Side-chain replacements in a nanobody directed at an Acetobacteraceae monooxygenase

Target, antibiotic biosynthesis monooxygenase from Acetobacteraceae: MAGELTVIAELSIPPENREKFLEMCAYDSKHSNADEPDCHSFDVMTSNEDPNLIVLVEIYRDQAAFDVHLKTPHFQKFAEAVKTLGAKENNVRFFTRTAP

Starting nanobody (VHH): QVQLVESGGGLVQAGGSLRLSCAASGFISSIKIMGWYRQAPGKEREFVAAILVISGPTYYADSVKGRFTISRDNAKNTVYLQMNSLKPEDTAVYYCAVSLRFFDGPGGDADYWGQGTQVTVSS

Backbone model:
Amino acid sequence: MAGELTVIAELSIPPENREKFLEMCAYDSKHSNADEPDCHSFDVMTSNEDPNLIVLVEIYRDQAAFDVHLKTPHFQKFAEAVKTLGAKENNVRFFTRTAP
Amino acid sequence: QVQLVESGGGLVQAGGSLRLSCAASGFISSIKIMGWYRQAPGKEREFVAAILVISGPTYYADSVKGRFTISRDNAKNTVYLQMNSLKPEDTAVYYCAVSLRFFDGPGGDADYWGQGTQVTVSS
């Protein structure tokens, strides 16, 4: 929807931690979709070119909805996993959806 | 690289107020977190306050909650620290700091630091 906030996170993961990291991504996605009424989608994607490159595409009603997400237990567990599994944060970017 | 310039420090009586400013310049499009730390003589540097750059949540050390407010000028990469009800124990050099990584979190590691501005609170 127009005006929604899109968050795109790109992370690289050491190969030995890839499976566990994907489990944590799925955990964050599942709880975001289930427990946050204003999380409109939370997609976890792997790169077809680099198996250790992971992209999260998250859509929230607005900035306030994303602020709520940052305070959830599932986000906090995911953020800790980023650190403990040695994920490299390549970028986190924020966009305003103008279409569809 | 990012450059940080603090201003607004000085001498103030207990109970008074000061407003610190931190202007970021250089490669500022990658800044994810801006915040304030302080270091009193003989003590370790400690976290004071932080803000996520995109109008996100603010975070405070327990010792300053309710007295200090961090804010950001949306038109500039400038953050402010409004310090009210100042106490002698707030005396320290205040450092602006930025992180280029969202997942470092507030109060975590920082990539760039300012030169510091002295705040002295007299009784």
């Amino acid at each position: 929807m127009a005006g929604e906030l899109t968050v795109i996170a790109e992370l690289s993961i050491p190969p030995e931690n890839r499976e566990k990291f994907l489990e944590m991504c799925a955990y964050d996605s599942k709880h975001s979709n289930a427990d946050e009424p204003d999380c409109h989608s939370f997609d976890v994607m792997t790169s077809n070119e680099d198996p250790n490159l992971i992209v999260l595409v998250e859509i929230y009603r607005d900035q306030a909805a994303f602020d709520v997400h940052l305070k959830t237990p599932h986000f906090q567990k995911f953020a800790e996993a980023v650190k403990t599994l040695g994920a490299k944060e390549n970028n986190v970017r924020f966009f305003t959806r103008t279409a569809p | 690289q990012v450059q940080l310039v603090e201003s607004g420090g000085g001498l103030v009586q207990a109970g008074g107020s000061l407003r610190l400013s931190c202007a970021a310049s250089g490669f500022i499009s990658s800044i994810k977190i801006m915040g304030w730390y302080r270091q009193a003589p003989g003590k370790e540097r400690e976290f004071v306050a932080a803000i996520l750059v995109i109008s996100g949540p603010t975070y405070y050390a327990d010792s300053v909650k309710g007295r200090f407010t961090i804010s950001r000028d949306n038109a500039k990469n400038t953050v402010y620290l409004q310090m009210n009800s100042l106490k002698p124990e707030d005396t320290a050099v205040y450092y602006c700091a930025v992180s280029l990584r969202f997942f470092d979190g507030p109060g975590g590691d920082a990539d760039y630091w300012g030169q510091g501005t002295q705040v002295t609170v007299s009784s």

The site combined helical target residues, including Gln63, Phe66, Asp67, Leu70, Phe75, Phe78, Val82 and Lys83, with strand residues such as Leu11, Glu89, Val92 and Phe94. The starting binder approached it with Lys32 of CDR1, Ile54 and Pro57 of CDR2, and Arg101, Phe102 and Phe103 of CDR3 (numbered sequentially along the chain, not by an antibody scheme). All structures and binding effects described here, however plausible, were computed rather than measured.

Variant 1. Benchmarked against the starting design, the phenylalanine 102 to asparagine variant ranked far lower for predicted binding. The CDR3 phenylalanine had rested against the target's Phe66, Leu70, Phe75, Val92 and Phe94, while its backbone hydrogen-bonded to Glu89. With asparagine, the binder could not be placed reliably. A small polar amide was probably a poor substitute for a ring in such hydrophobic surroundings, and phenylalanine was retained.

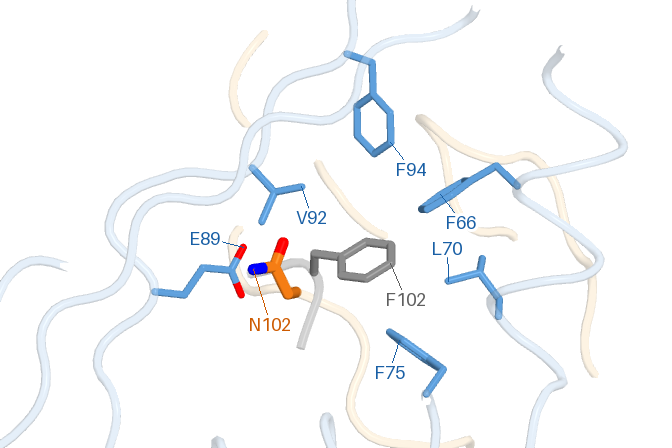
Phenylalanine 102 to asparagine, laid onto the earlier pose near the target's Phe66, Phe75 and Phe94, with the old side chain gray, the new one orange and target residues blue. Only one of the repeated predictions is pictured each time, with dashes for its possible hydrogen bonds; the text counts only contacts that most of the models share.

Variant 2. Predicted affinity following two replacements, serine 55 to proline and phenylalanine 103 to tyrosine, turned out higher. In CDR2, Ser55 had only grazed the target's Gln63 and Asp67, whereas proline settled against Gln63 and Phe94. Tyrosine kept the contacts of phenylalanine with the target's Leu11, Phe75, Phe78, Ala79, Val82, Glu89 and Val92, as well as the backbone hydrogen bond to Glu89, and also reached Ala9. A stiffer loop or a better-filled pocket could have helped, but the contributions were not separated. Both replacements were carried forward.

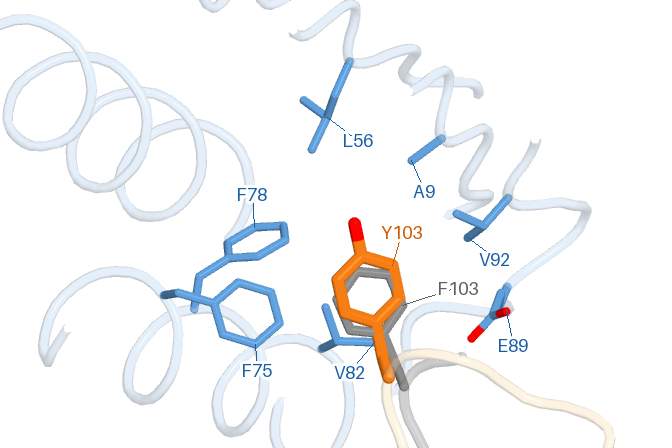
Phenylalanine 103 to tyrosine, with the target's Ala9, Phe75, Phe78 and Val82.

Variant 3. The binder was modified by replacing phenylalanine 102 with tyrosine, and its computed affinity fell below that of the best design so far. The residue still touched the target's Val92 and Phe94 and bonded to Glu89 through its backbone, but lost Phe66, Leu70 and Phe75. The added hydroxyl seemed poorly accommodated in this nonpolar patch. New contacts from the binder's Tyr59 to the target's Lys71, and a salt bridge from the binder's Asp109 to the target's Lys83, did not compensate. Phe102 stayed.

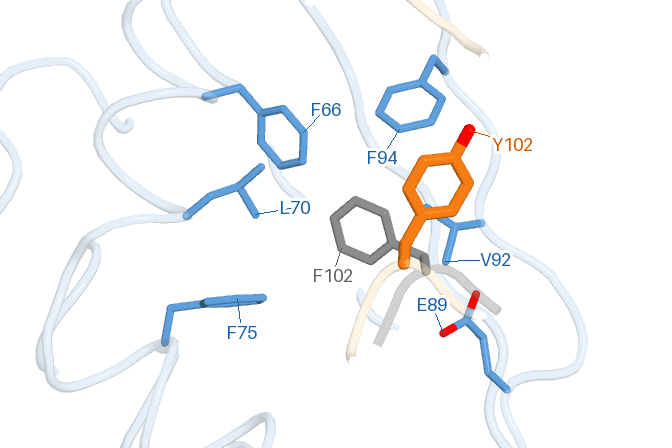
Phenylalanine 102 to tyrosine, with the target's Phe66, Leu70, Phe75 and Phe94.

Variant 4. Modelled binding after replacement of tyrosine 103 with isoleucine deteriorated sharply. Isoleucine kept the backbone hydrogen bond and touched the target's Phe75, Phe78, Ala79 and Val82, but no longer packed against Ala9, Leu11, Glu89 or Val92. Other contacts shifted too: the binder's Phe102 parted from the target's Phe75, and the binder's Asp104 formed a salt bridge with the target's Lys83. A short, branched side chain apparently could not span the pocket as the ring had, and the replacement was dropped.

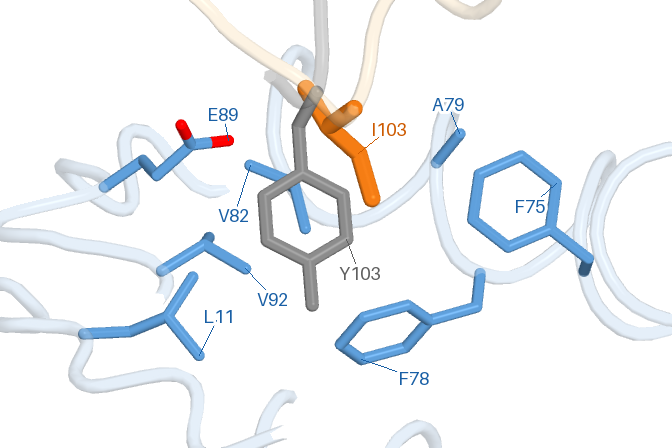
Tyrosine 103 to isoleucine, with the target's Leu11, Phe75, Phe78 and Val92.

Variant 5. There was reason to expect that changing tyrosine 103 to serine made binding much weaker. No dependable model of the complex emerged. Serine offered a hydroxyl without the ring that had lain among the target's Leu11, Phe75, Phe78 and Val82, which suggested that the ring was the important part of tyrosine. Tyr103 was kept.

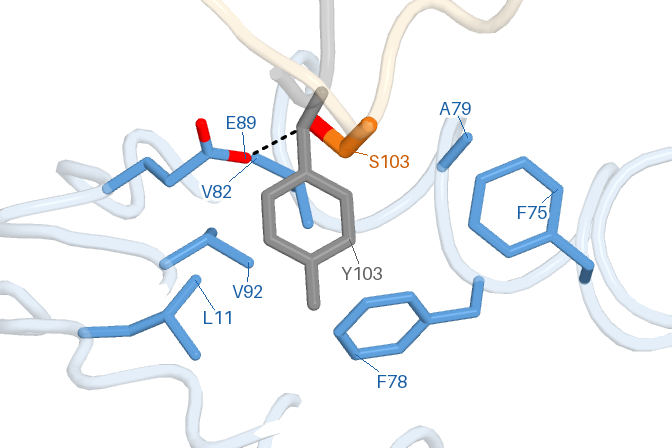
Tyrosine 103 to serine, with the target's Leu11, Phe78 and Val82.

Variant 6. Set against the best design so far, the lysine 32 to leucine variant ranked lower for predicted binding. The CDR1 lysine had donated a hydrogen bond to the backbone of the target's Val92. Leucine, which has no side-chain donor, merely brushed Glu89, Val92 and Phe94, and the binder's Arg101 also lost its packing on the target's Glu89. This strand seemed better served by a long side chain with a polar tip, so lysine remained.

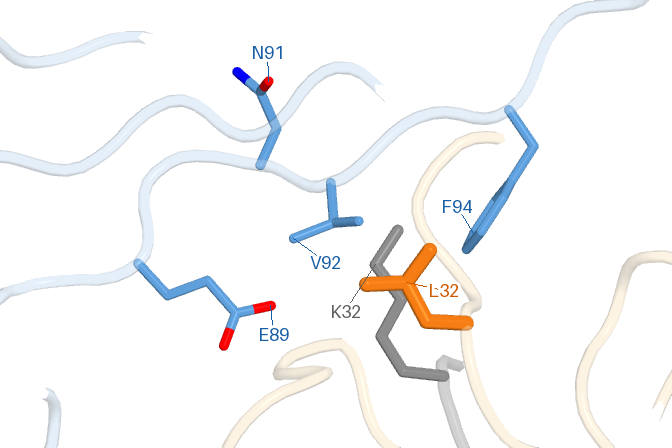
Lysine 32 to leucine, with the target's Glu89, Val92 and Phe94.

Variant 7. Computed affinity following replacement of proline 57 with serine turned out higher. The CDR2 proline had leaned on the target's Asp67 and Leu70; serine instead hydrogen-bonded to Asp67, plausibly a better match for a carboxylate. The binder's Tyr59 and Asp109 also engaged the target's Lys71 and Lys83, respectively, although the same contacts had not rescued variant 3. Ser57 joined Pro55 and Tyr103 in the best design so far.

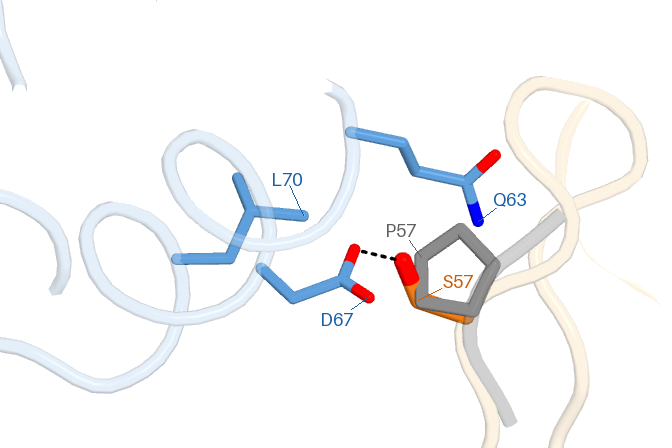
Proline 57 to serine, with the target's Gln63, Asp67 and Leu70.

Variant 8. The binder was altered at two positions, proline 55 to alanine and tyrosine 103 to glutamine, and its predicted affinity fell steeply. Pro55 had been lying against the target's Gln63, Phe66 and Phe94, and Tyr103 had occupied the hydrophobic pocket. Without them, the position of the binder was uncertain. Exchanging the ring for a polar amide was a likely cause, given variants 4 and 5, but the effect of alanine could not be isolated. Neither replacement was kept.

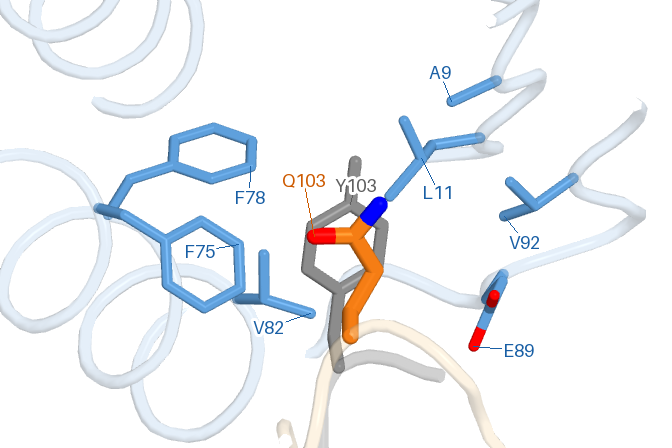
Tyrosine 103 to glutamine, with the target's Ala9, Leu11, Phe75 and Phe78.

Variant 9. Predicted binding after replacement of tyrosine 103 with methionine deteriorated markedly. Methionine reached the target's Leu11, Phe78 and Glu89 and preserved the backbone hydrogen bond, but gave up Ala9, Phe75, Ala79, Val82 and Val92. In CDR2, Pro55 lost the target's Gln63 and Ser57 lost its bond to the target's Asp67. Length and hydrophobicity were apparently insufficient without a broad, rigid ring, and tyrosine stayed.

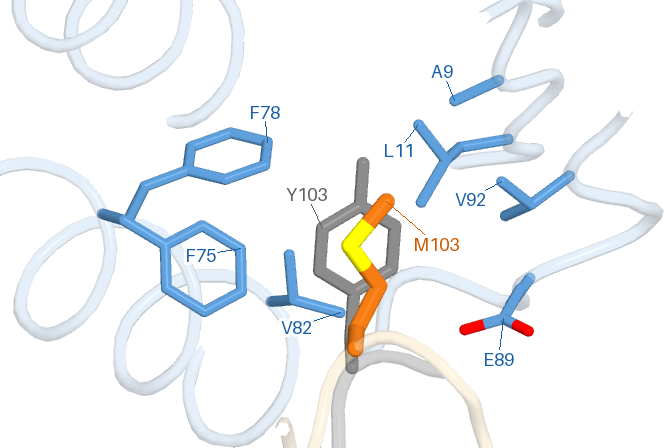
Tyrosine 103 to methionine, with the target's Leu11, Phe75, Phe78 and Val82.

Variant 10. Changing leucine 52 to valine together with phenylalanine 102 to lysine was expected to make binding far weaker. The calculation gave no trustworthy arrangement of the two proteins. Leu52 in CDR2 had made only glancing contact with the target's Leu70, whereas Phe102 had been surrounded by nonpolar target residues. Introducing a charge there was the likelier problem, though the two effects were not separated. Both replacements were discarded.

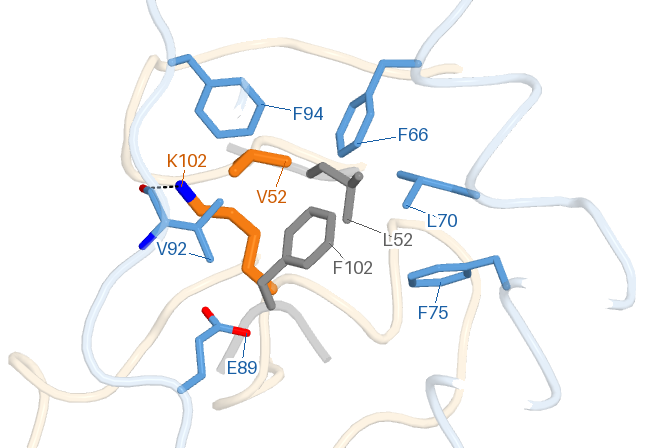
Phenylalanine 102 to lysine and leucine 52 to valine, with the target's Phe66, Leu70, Phe75 and Phe94.

Variant 11. Compared with the best design so far, the tyrosine 103 to alanine variant ranked far lower for modelled binding. Alanine packed only against the target's Val82, and the CDR2 contacts with the target's Gln63 and Asp67 were disturbed as in variant 9. The backbone hydrogen bond to the target's Glu89 survived, which implied that it could not make up for a largely vacant pocket. Tyr103 was retained.

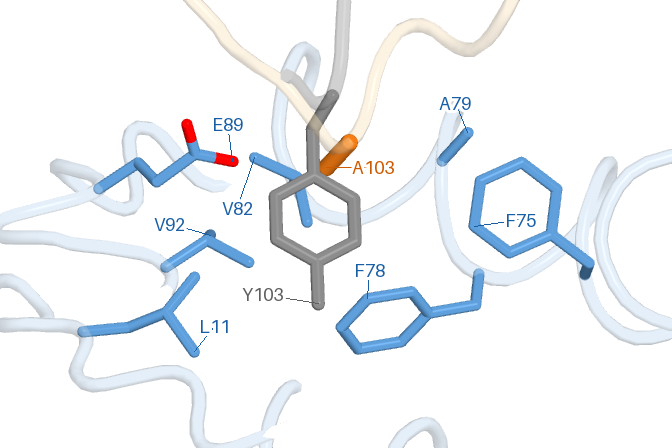
Tyrosine 103 to alanine, with the target's Phe75, Phe78, Val82 and Glu89.

Variant 12. Predicted affinity following replacement of proline 55 with methionine and arginine 101 with lysine turned out essentially unchanged. Methionine kept the target's Gln63 and Phe94, traded Phe66 for Leu5, and added a backbone hydrogen bond to Gln63. In CDR3, lysine scarcely touched the target's Glu89, against which arginine had packed. The replacements may each have been neutral or may have offset one another, and neither was adopted.

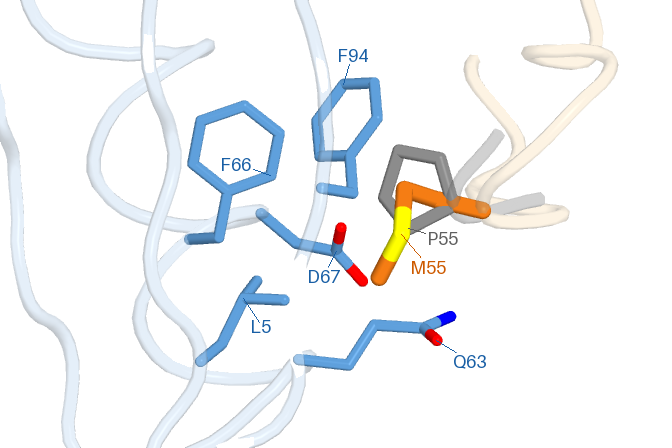
Proline 55 to methionine, with the target's Leu5, Gln63, Phe66 and Phe94.

Variant 13. The binder was modified by replacing serine 57 with alanine, and its computed affinity fell. The hydrogen bond to the target's Asp67 disappeared, leaving only a faint contact. Since alanine is serine without the hydroxyl, this supported the inference that the advantage of serine over proline came from that polar group rather than from smaller size alone. Ser57 stayed.

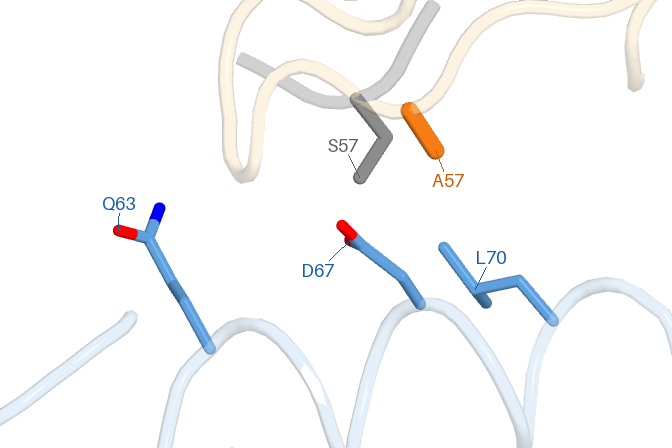
Serine 57 to alanine, with the target's Gln63, Asp67 and Leu70.

Variant 14. Modelled binding after replacement of isoleucine 54 with valine remained comparable. Both branched side chains packed from CDR2 against the target's Phe94, so the extra carbon of isoleucine seemed to add little. With no gain from valine, Ile54 was left in place.

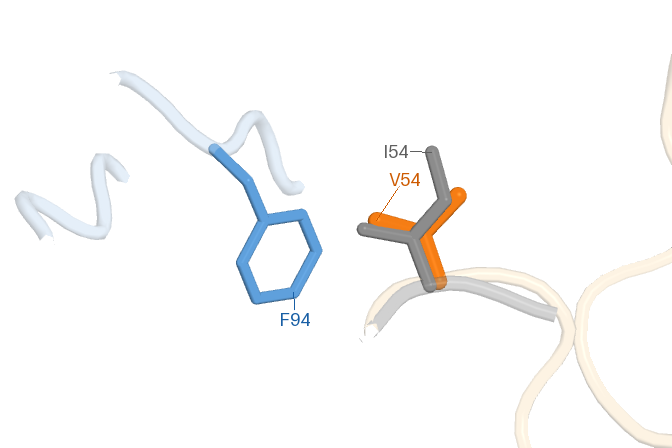
Isoleucine 54 to valine, with the target's Phe94.

Variant 15. There was reason to expect that changing aspartate 104 to arginine made binding stronger. The CDR3 aspartate had had no persistent contact with the target, whereas arginine formed a backbone hydrogen bond to the target's Lys83. The binder's Lys32 regained its packing and hydrogen bond at the target's Val92, and Ile54 reached the target's Gln63. Meanwhile, the binder's Pro55, Tyr59 and Tyr103 lost the target's Phe94, Lys71 and Ala9, respectively. The loops may have seated more favorably, but the contacts did not explain why a positive side chain was preferred beside a lysine. Arg104 was carried forward.

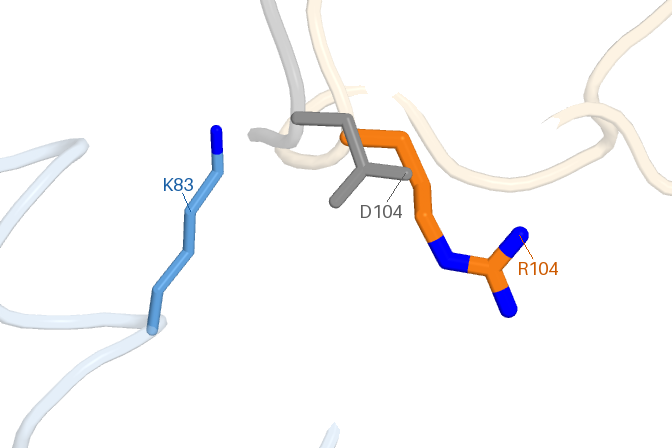
Aspartate 104 to arginine, with the target's Lys83.

Variant 16. Benchmarked against the best design so far, the variant combining isoleucine 54 to arginine and proline 55 to serine ranked lower for predicted binding. Arginine hydrogen-bonded to the target's Gln63 and still touched Phe94. Serine kept Gln63 and bonded to Asp67, but lacked the packing of proline against Phe66 and Leu70. The binder's Lys32 also lost the target's Val92, and Phe102 lost the target's Phe75. The new polar bonds apparently did not repay these losses, though neither replacement could be blamed individually, and both were dropped.

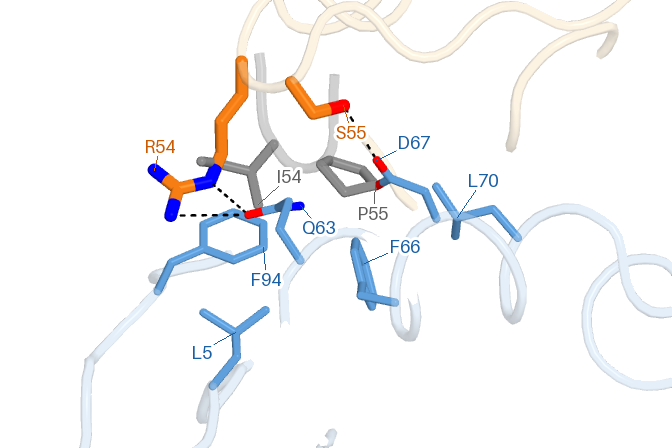
Proline 55 to serine and isoleucine 54 to arginine, with the target's Gln63, Phe66, Asp67 and Phe94.

The best design overall was variant 15, which carried serine 55 to proline, proline 57 to serine, phenylalanine 103 to tyrosine and aspartate 104 to arginine. Its predicted binding was far better than that of the starting design, and its interface was modelled with confidence.

Final nanobody: QVQLVESGGGLVQAGGSLRLSCAASGFISSIKIMGWYRQAPGKEREFVAAILVIPGSTYYADSVKGRFTISRDNAKNTVYLQMNSLKPEDTAVYYCAVSLRFYRGPGGDADYWGQGTQVTVSS

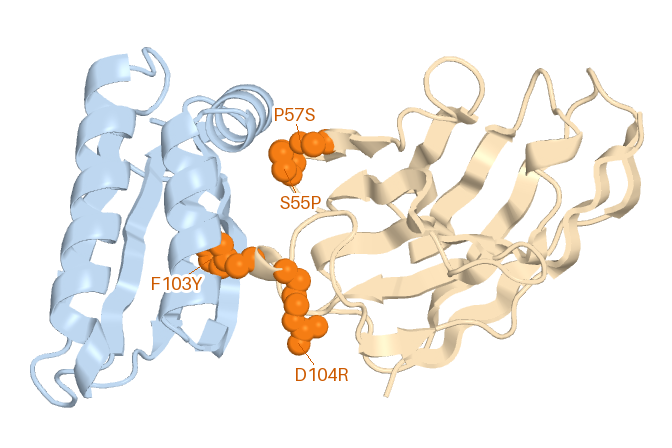
The whole final complex, with the target pale blue, the binder pale orange and the side chains that differ from the start as orange spheres.

The predictions favored an interface built on two adjacent CDR3 rings, each with a backbone hydrogen bond to the target's Glu89. Binder position 102 did best as phenylalanine, set against the target's Phe66, Leu70, Phe75, Val92 and Phe94, where even tyrosine was unfavorable. Position 103 called for an aromatic ring among the target's Leu11, Phe75, Phe78 and Val82, with tyrosine in the best design and phenylalanine never compared with it in isolation.

Around these rings, the predictions favored binder Lys32 for the backbone of the target's Val92, Ser57 for the target's Asp67, and Arg104 near the target's Lys83, the last for unclear reasons. Isoleucine or valine served at position 54, against the target's Phe94. Pro55 and Arg101 supplied further packing, although methionine and lysine were tolerated there as a pair. The changes to avoid were small, aliphatic or polar substitutes for either ring, loss of the hydrogen-bonding side chains at 32 and 57, and the polar arginine and serine combination at 54 and 55.